The target was a TetR/AcrR family transcriptional regulator from Actinomycetes.

Target sequence: MSAPDPDPAAPPRRARRTQAERRATTRGALLDATIDVLVEHGYAGLTTVAVCERAGVTRGAQAHYFATKAELVVEALSHLTDRLVADLAAKPLASPDGGAGGPRAQYAALIDRLWEIFSGPVSLAQLELLAAARTDEDLRRHLTRFERAVMTTLGDGARQAAPHLVDRPEFGAAMATTIATIRGLRMMRAVASERAVRRHWLAAREQLLAGLPAS

Starting minibinder sequence: GFMEEVTAFIEALLIARKAEVERLEEEAKSGDPKAKDAFEELKYTMDVQIRLFGKLIDEAEAQGLSARRVREFRRALREFQRDLADFQRA

Backbone model:
Amino acid sequence: MSAPDPDPAAPPRRARRTQAERRATTRGALLDATIDVLVEHGYAGLTTVAVCERAGVTRGAQAHYFATKAELVVEALSHLTDRLVADLAAKPLASPDGGAGGPRAQYAALIDRLWEIFSGPVSLAQLELLAAARTDEDLRRHLTRFERAVMTTLGDGARQAAPHLVDRPEFGAAMATTIATIRGLRMMRAVASERAVRRHWLAAREQLLAGLPAS
Amino acid sequence: GFMEEVTAFIEALLIARKAEVERLEEEAKSGDPKAKDAFEELKYTMDVQIRLFGKLIDEAEAQGLSARRVREFRRALREFQRDLADFQRA
């Protein structure tokens, strides 16, 4: 029996969840716990015991969902990224949607969205995974494929929102520089305040935009 | 608003992936050896996007998207999944 129509002020609630919904909730808890452990203890400290303790699930339940550490970690990163992208996709892109401004204004809206996507635990988890991938072939393989898929998905969205920007010959190089800059600045959050990191972002943002025509 | 942005995003991803599927199927039939590697990368990307589509549809439903629109998007998601399964058999 379907749940009642949702109340706009509150998410819908069911009286009873299906088995598929219960498995999804447990899987989500494992993935959330994996990110927490990765951020707190690094990749070397990430163990199935630590994840299960954090998530409040048994080792047997965890083993049902994931075969390897690398699989668990990349799925946890994918889970976090999907949640952040979905939350941010709910906000309109002011510049490309409005049609105002030239390529620089459209790019500004795009990179401001990317800055938000790479906020918080995502940046720290990515740092730990990139460092670990130097010496873990299975992790490197999975992470490389994940990074390409994310870039493809972001490019698809950008083409929908600002097709003339994406087709410009300088776009690829500008995007590569922007991603490297955002990742580097977000990583500095480990040793600097958010205020200091944001100040550096605002300066870097202006330099990145200056590489594109104003109109 | 929210519903228009989610809808536009889902539609753009479906269009882009369908076009790429059709292109790679044609290249594979021509015997291009690089097409196999491209298929593997596309399969992975489609799997990532299927998870994203599911989350976006769930969120849109929670925010009040009509049952008719939810059914339309879920049907499109199943078509996307079918395309992925067809690639796995190739």

All structures and effects on binding described here were computed, and none was tested by experiment.

The first design used the starting binder as its template and introduced Lys55Tyr in helix 2, where the lysine had rested against the target's Asp82. Predicted binding was weaker, and the mutation was not kept. No reliable binding pose emerged, though losing a positive charge beside an aspartate may have contributed.

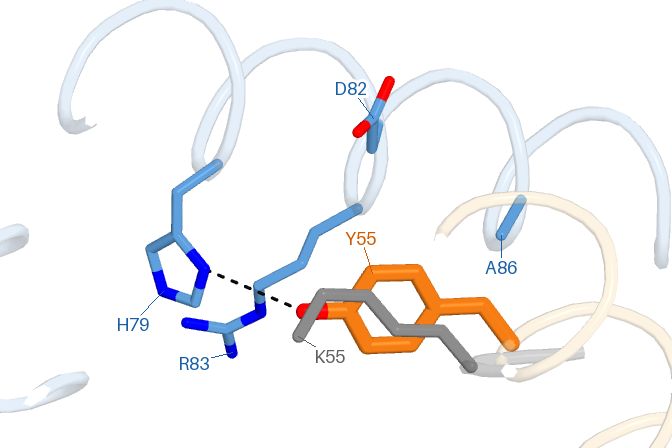
Lys55Tyr, with the old side chain in gray, the new one in orange, and target residues His79, Asp82, Arg83 and Ala86 in blue. Dashes in these pictures mark polar contacts in a single prediction; the discussion ignores those that don't recur across predictions.

Phe9Val, Glu41Arg and Glu61Gln came together. In helix 1, Phe9 had touched target Gly157; in helix 2, Glu41 had formed salt bridges with target Arg145 and Arg148, while Glu61 had no steady partner. The predicted effect was negative. The binder could not be placed with confidence. Repulsion between arginines was a plausible cause, but could not be separated from the other changes.

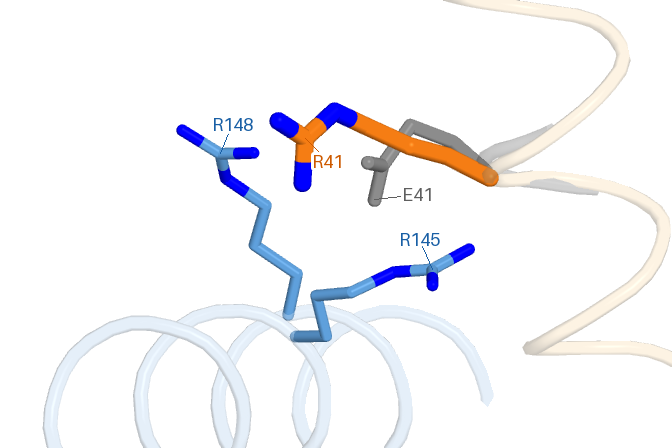
Glu41Arg beside target Arg145 and Arg148, with the variant laid onto the template's pose.

Leu13Val shortened a helix 1 side chain that lay against target Asp156. This was predicted to strengthen binding greatly, and the design became the template. Valine kept the same partner, while binder Phe2 gained a contact with target Ala89 and binder Glu59 came near the like-charged target Asp87. The smaller residue may have let the helices settle better, although the contacts did not readily explain so large a gain.

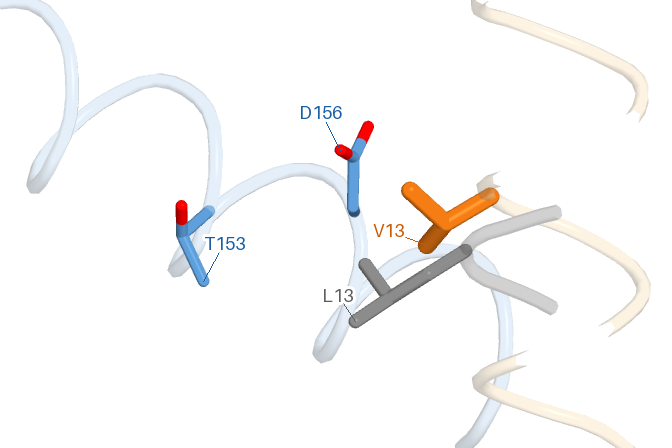
Leu13Val next to target Thr153 and Asp156.

Glu41Asp trimmed one carbon from the acid that paired with target Arg145 and Arg148. The modelled interaction got weaker. Aspartate held both salt bridges and leaned on Arg148, but the neighboring binder Glu40 lost a backbone hydrogen bond to target Arg145. In this template, the shorter reach may have disturbed the local fit.

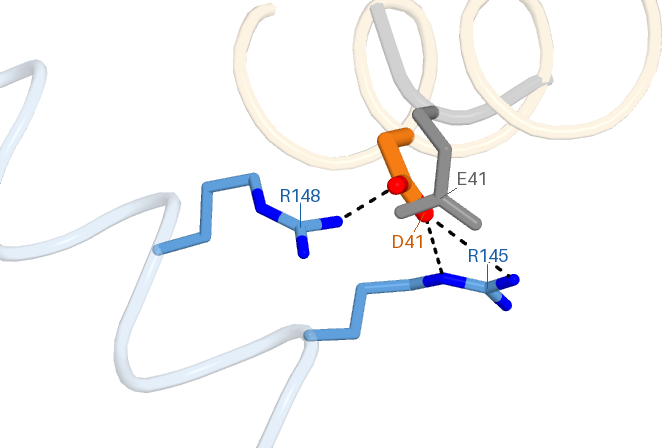
Glu41Asp facing target Arg145 and Arg148.

In helix 2, Gln49Lys replaced an amide that hydrogen-bonded to target Thr153 and Asp156. Predicted binding was far weaker, with no dependable pose. A lysine might seem a good match for an aspartate, but it can only donate hydrogen bonds, whereas glutamine can also accept them. The site probably depended on the amide's particular reach and geometry.

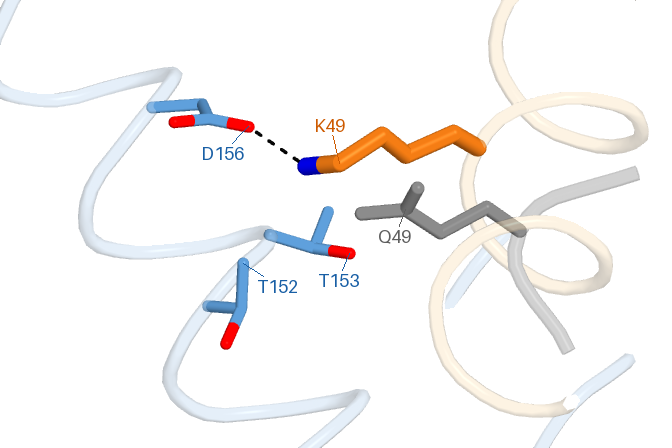
Gln49Lys with target Thr152, Thr153 and Asp156.

The next design combined Phe9Tyr, Arg17Lys and Lys55His. In the template, Phe9 touched target Asp156, Gly157 and Gln160, Arg17 reached from helix 1 to form a salt bridge with Asp156, and Lys55 lay on target Asp82. The combination was predicted to be strongly deleterious. It gave no trustworthy pose, and while a disrupted salt bridge was one possibility, no single mutation could be blamed.

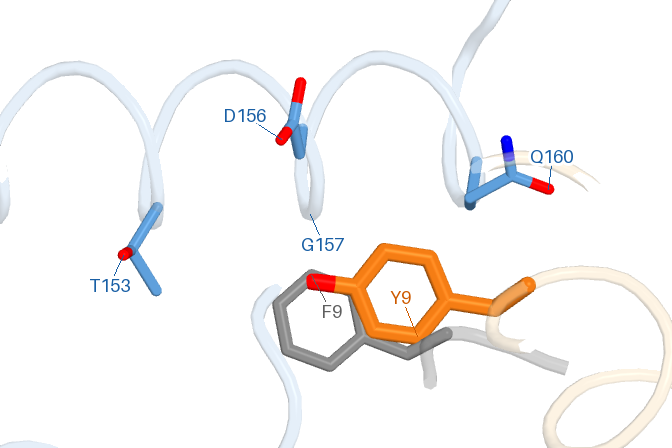
Phe9Tyr among target Thr153, Asp156, Gly157 and Gln160.

Thr45Val exchanged a hydroxyl for a methyl group where helix 2 met target Ala149 and Thr152. The mutation was predicted to weaken binding. Valine touched the same residues, so the contacts offered no explanation; threonine's polarity may simply have suited the spot better.

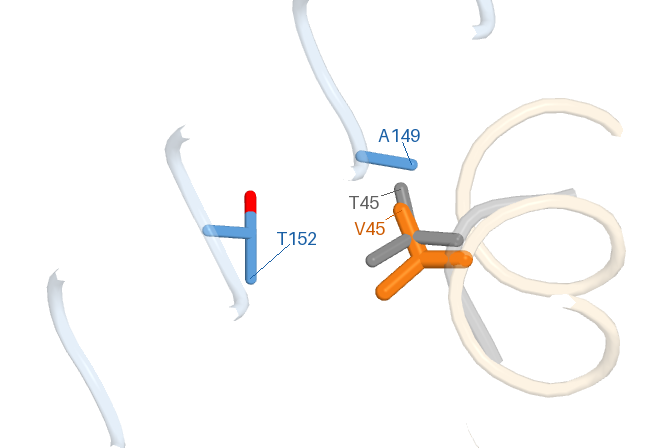
Thr45Val against target Ala149 and Thr152.

Gln49Ala cut the binder's hydrogen-bonding partner for target Thr153 and Asp156 down to a methyl group. The modelled interaction became much weaker, and the binder's placement was uncertain. With both alanine and lysine faring badly, the simplest reading was that the amide itself mattered.

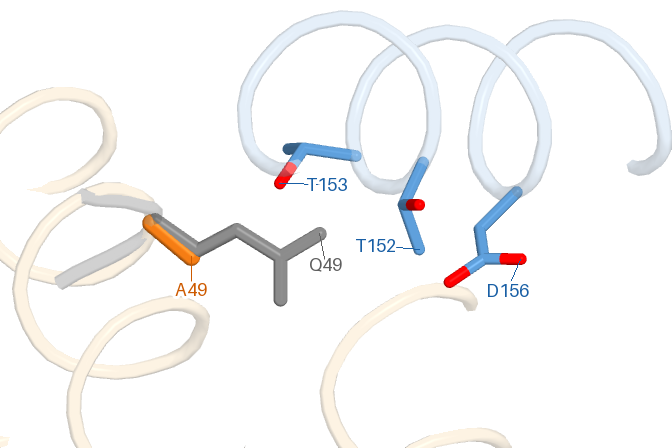
Gln49Ala near target Thr152, Thr153 and Asp156.

At the start of helix 1, Phe2Ala removed a ring that sat on target Ala89 and Ala90. The change was predicted to be neutral, and the template kept its phenylalanine. Alanine only grazed target Ala89, Lys91 and Pro92, suggesting that the ring's packing had added little in this pose.

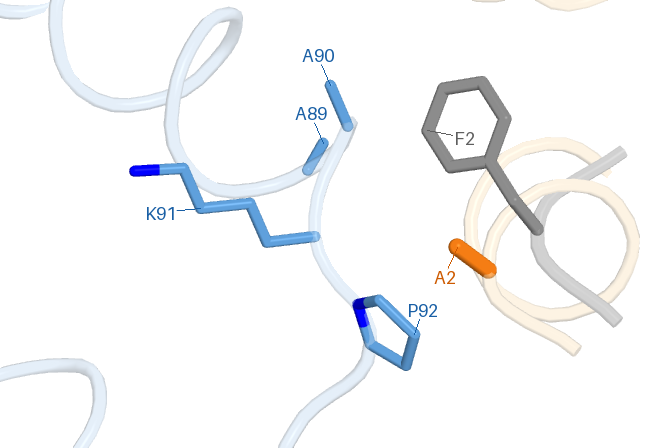
Phe2Ala alongside target Ala89, Ala90, Lys91 and Pro92.

Glu41Trp put a large aromatic group in place of the acid bridging target Arg145 and Arg148. The predicted effect was strongly negative. No convincing pose was found. Tryptophan cannot form salt bridges, and its bulk may also have crowded the arginines.

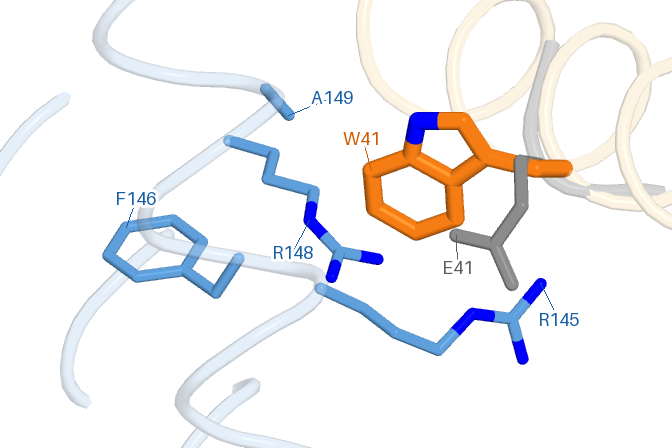
Glu41Trp laid onto the template's pose, with target Arg145, Phe146, Arg148 and Ala149.

Ile10Trp enlarged a helix 1 residue that had made no consistent contact with the target. Predicted binding was much stronger, and this design, which also carried Val13, became the template. The tryptophan spread over target Thr153, Asp156 and Gly157. Glycine leaves a shallow hollow on a helix surface, and the broad ring probably covered space that isoleucine could not reach. Nearby, binder Phe9 gave up target Asp156 and Gly157, binder Phe2 moved from target Ala89 to Lys91 and Pro92, and binder Met3 picked up target Ala90.

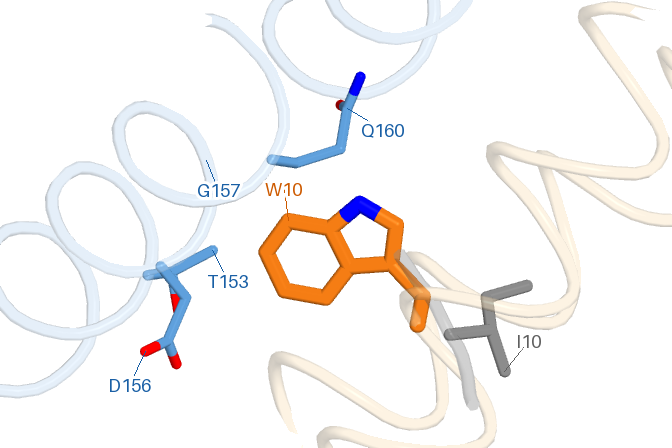
Ile10Trp with target Thr153, Asp156, Gly157 and Gln160.

Ile15Lys added a charge at another helix 1 position with no regular target partner. Predicted binding was essentially unchanged, so the template stayed as it was. The lysine found no steady partner either, consistent with a position outside the interface. Binder Tyr44 lost a hydrogen bond to target Glu75 at no evident cost.

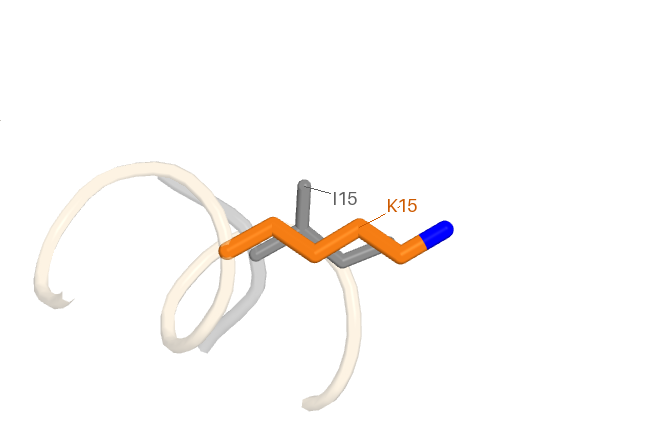
Ile15Lys, with no target residue close enough to be drawn.

Ile15Lys was then combined with Glu41Asp and Lys55Tyr. In the current template, Ile15 had no steady contact, Glu41 formed a salt bridge with target Arg148, and Lys55 lay across target Asp82, Arg83 and Ala86. The trio was predicted to be beneficial, and all three mutations entered the template. Asp41 paired with both target Arg145 and Arg148, Tyr55 settled on the nonpolar target Val85 and Ala86, and Lys15 stayed free. The pose shifted, with binder Phe2 leaving target Ala90 and Lys91 for the loop residues Ala94, Ser95 and Pro96, and binder Met3 releasing Ala90.

Individually, these mutations had been predicted to be neutral or deleterious, although the single changes at positions 41 and 55 were made before Trp10 was present. The gain may have come from their combination or from the altered template, so none could take the credit alone.

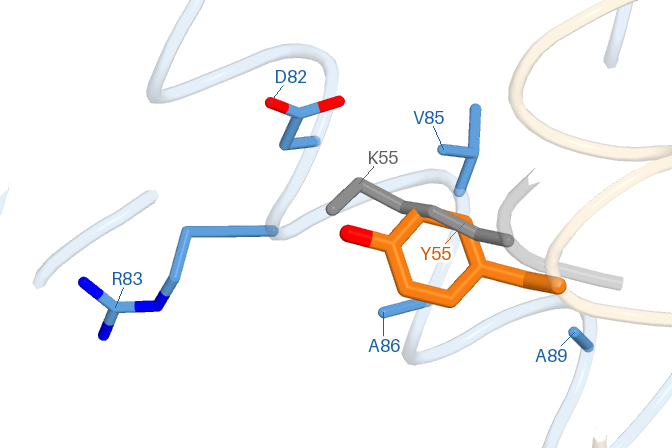
Lys55Tyr beside target Asp82, Arg83, Val85, Ala86 and Ala89.

Phe9Tyr, now by itself, added a hydroxyl to a ring that touched target Asp156 and Gln160. The modelled interaction stayed about the same, and the mutation was not carried forward. Tyrosine retained that packing and hydrogen-bonded to the backbone of Asp156, while binder Glu59 lost touch with target Ala89. The new bond may only have repaid the cost of taking the hydroxyl out of water.

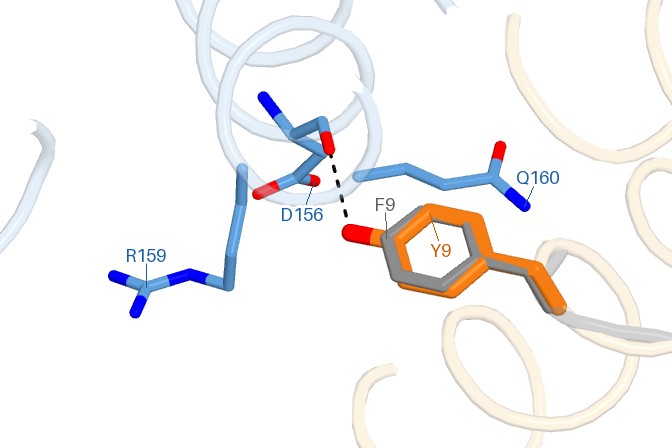
Phe9Tyr next to target Asp156, Arg159 and Gln160.

Val48Leu, Arg51Asn and Leu56Tyr all fell in helix 2. Val48 had touched target Thr81, Arg51 had hydrogen-bonded to target Ser78 and formed a salt bridge with Asp82, and Leu56 had rested on target Ala89. Together they were predicted to weaken binding. In a shifted pose, Leu48 met target Ala149, Val150 and Thr153, Asn51 hydrogen-bonded to target Asp82, and Tyr56 lay on target Ala86 and Ala89, bonding to the former's backbone. These contacts apparently did not offset the loss of the arginine's interactions or the changes elsewhere: binder Phe2 left target residues 94 to 96, and binder Asp47 approached the like-charged target Glu75.

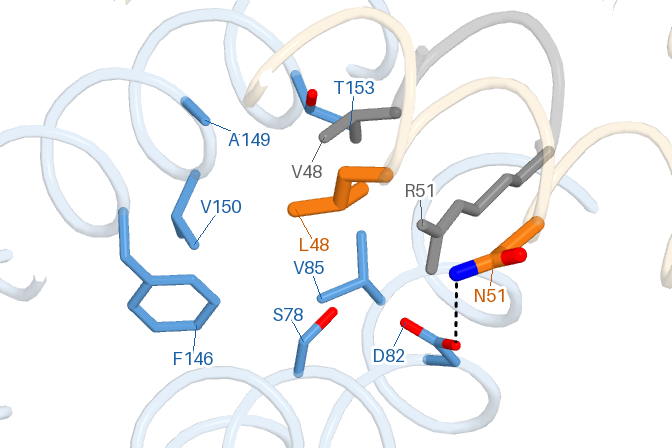
Val48Leu and Arg51Asn with target residues including Ser78, Asp82, Ala149, Val150 and Thr153.

Another design joined Phe9Tyr with Glu25Met and Tyr44Glu. Phe9 had contacted target Asp156 and Gln160, Glu25 in helix 1 had no lasting contact, and Tyr44 in helix 2 had covered target Arg145, Phe146 and Ala149. Predicted binding was weaker. Tyr9 again added its backbone hydrogen bond, Met25 remained unpartnered, and Glu44 kept target Arg145 and Ala149 but lost Phe146. The pose also moved, drawing binder Phe2 back to target Ala90 and Lys91. Since Phe9Tyr alone had appeared neutral, lost aromatic packing at position 44 was the likeliest cause, though it was not isolated.

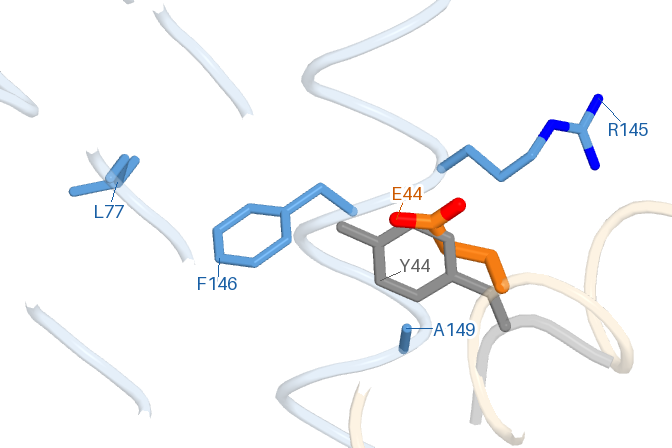
Tyr44Glu among target Leu77, Arg145, Phe146 and Ala149.

Arg17Phe replaced the binder's salt bridge partner for target Asp156 with a nonpolar ring. This was predicted to weaken binding severely, and no pose could be assigned with confidence. The aspartate was presumably left without its countercharge, next to a group that could offer no conventional hydrogen bond.

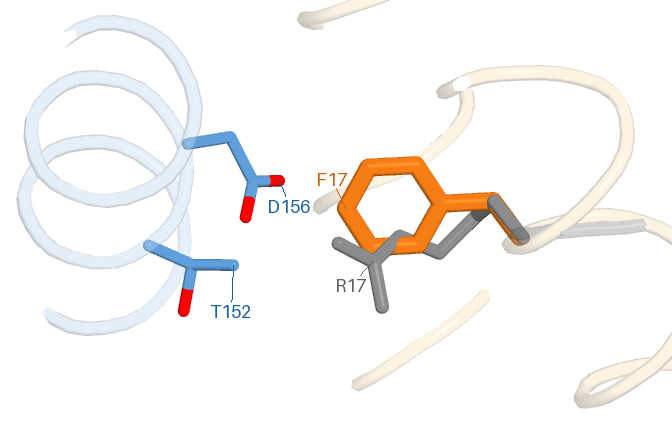
Arg17Phe laid onto the template's pose, near target Thr152 and Asp156.

Phe9Leu, Tyr55Gln and Leu56Ser each reduced a packing side chain. Phe9 had lain on target Asp156 and Gln160, Tyr55 on target Val85 and Ala86, and Leu56 on target Ala89. The modelled interaction got far weaker. Leu9 retained only Gln160, Gln55 touched target Asp82 and Ala86, and Ser56 had no stable contact. The combined loss of nonpolar surface probably explained the drop, with each mutation's share unknown.

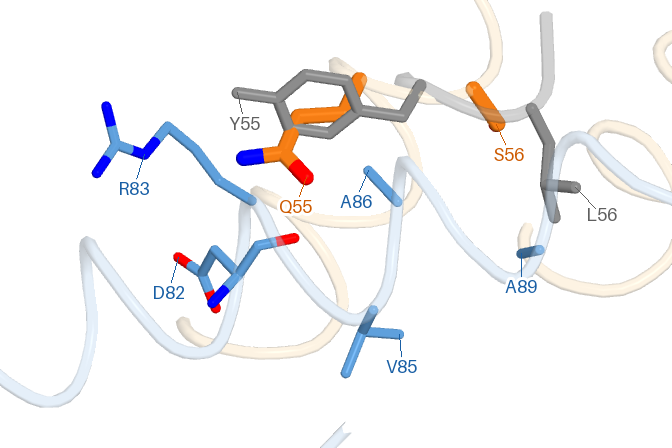
Tyr55Gln and Leu56Ser opposite target Asp82, Arg83, Val85, Ala86 and Ala89.

The best design overall carried Ile10Trp, Leu13Val, Ile15Lys, Glu41Asp and Lys55Tyr. Its predicted binding was far stronger than that of the starting binder, and its interface was modelled with confidence.

Final minibinder sequence: GFMEEVTAFWEAVLKARKAEVERLEEEAKSGDPKAKDAFEDLKYTMDVQIRLFGYLIDEAEAQGLSARRVREFRRALREFQRDLADFQRA

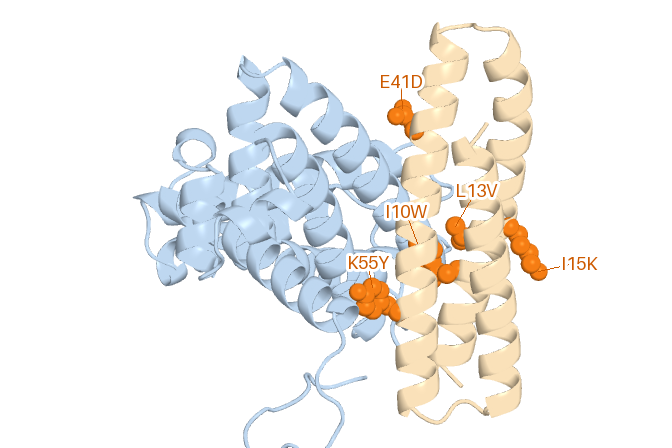
The whole final complex, with the target in pale blue, the binder in pale orange and the side chains that differ from the start as orange spheres.

Against this target, the predictions favored a binder that surrounded target Asp156 with both polar partners and close packing. That meant an amide at binder position 49, an arginine at 17, a compact valine at 13 and a broad tryptophan at 10 reaching over target Gly157. Along the same target helix, they favored an acid at binder position 41 for target Arg145 and Arg148, with the preferred length apparently depending on context. Threonine was preferred to valine at binder position 45, and an aromatic ring at 44 appeared to suit target Phe146.

On the target helix running from Ser78 to Ala90, the favored arrangement had binder Arg51 engaging target Ser78 and Asp82, and binder Leu52, Tyr55 and Leu56 covering the nonpolar patch around target Val85 and Ala89. Support here came mostly from modelled contacts and combined mutations, and tyrosine at 55 was favored only in company with other changes. Binder positions 2, 9 and 15 tolerated alanine, tyrosine and lysine, respectively. The changes to avoid, according to the predictions, were replacing Gln49 or Arg17, removing the negative charge at 41, and shrinking several packing residues at once.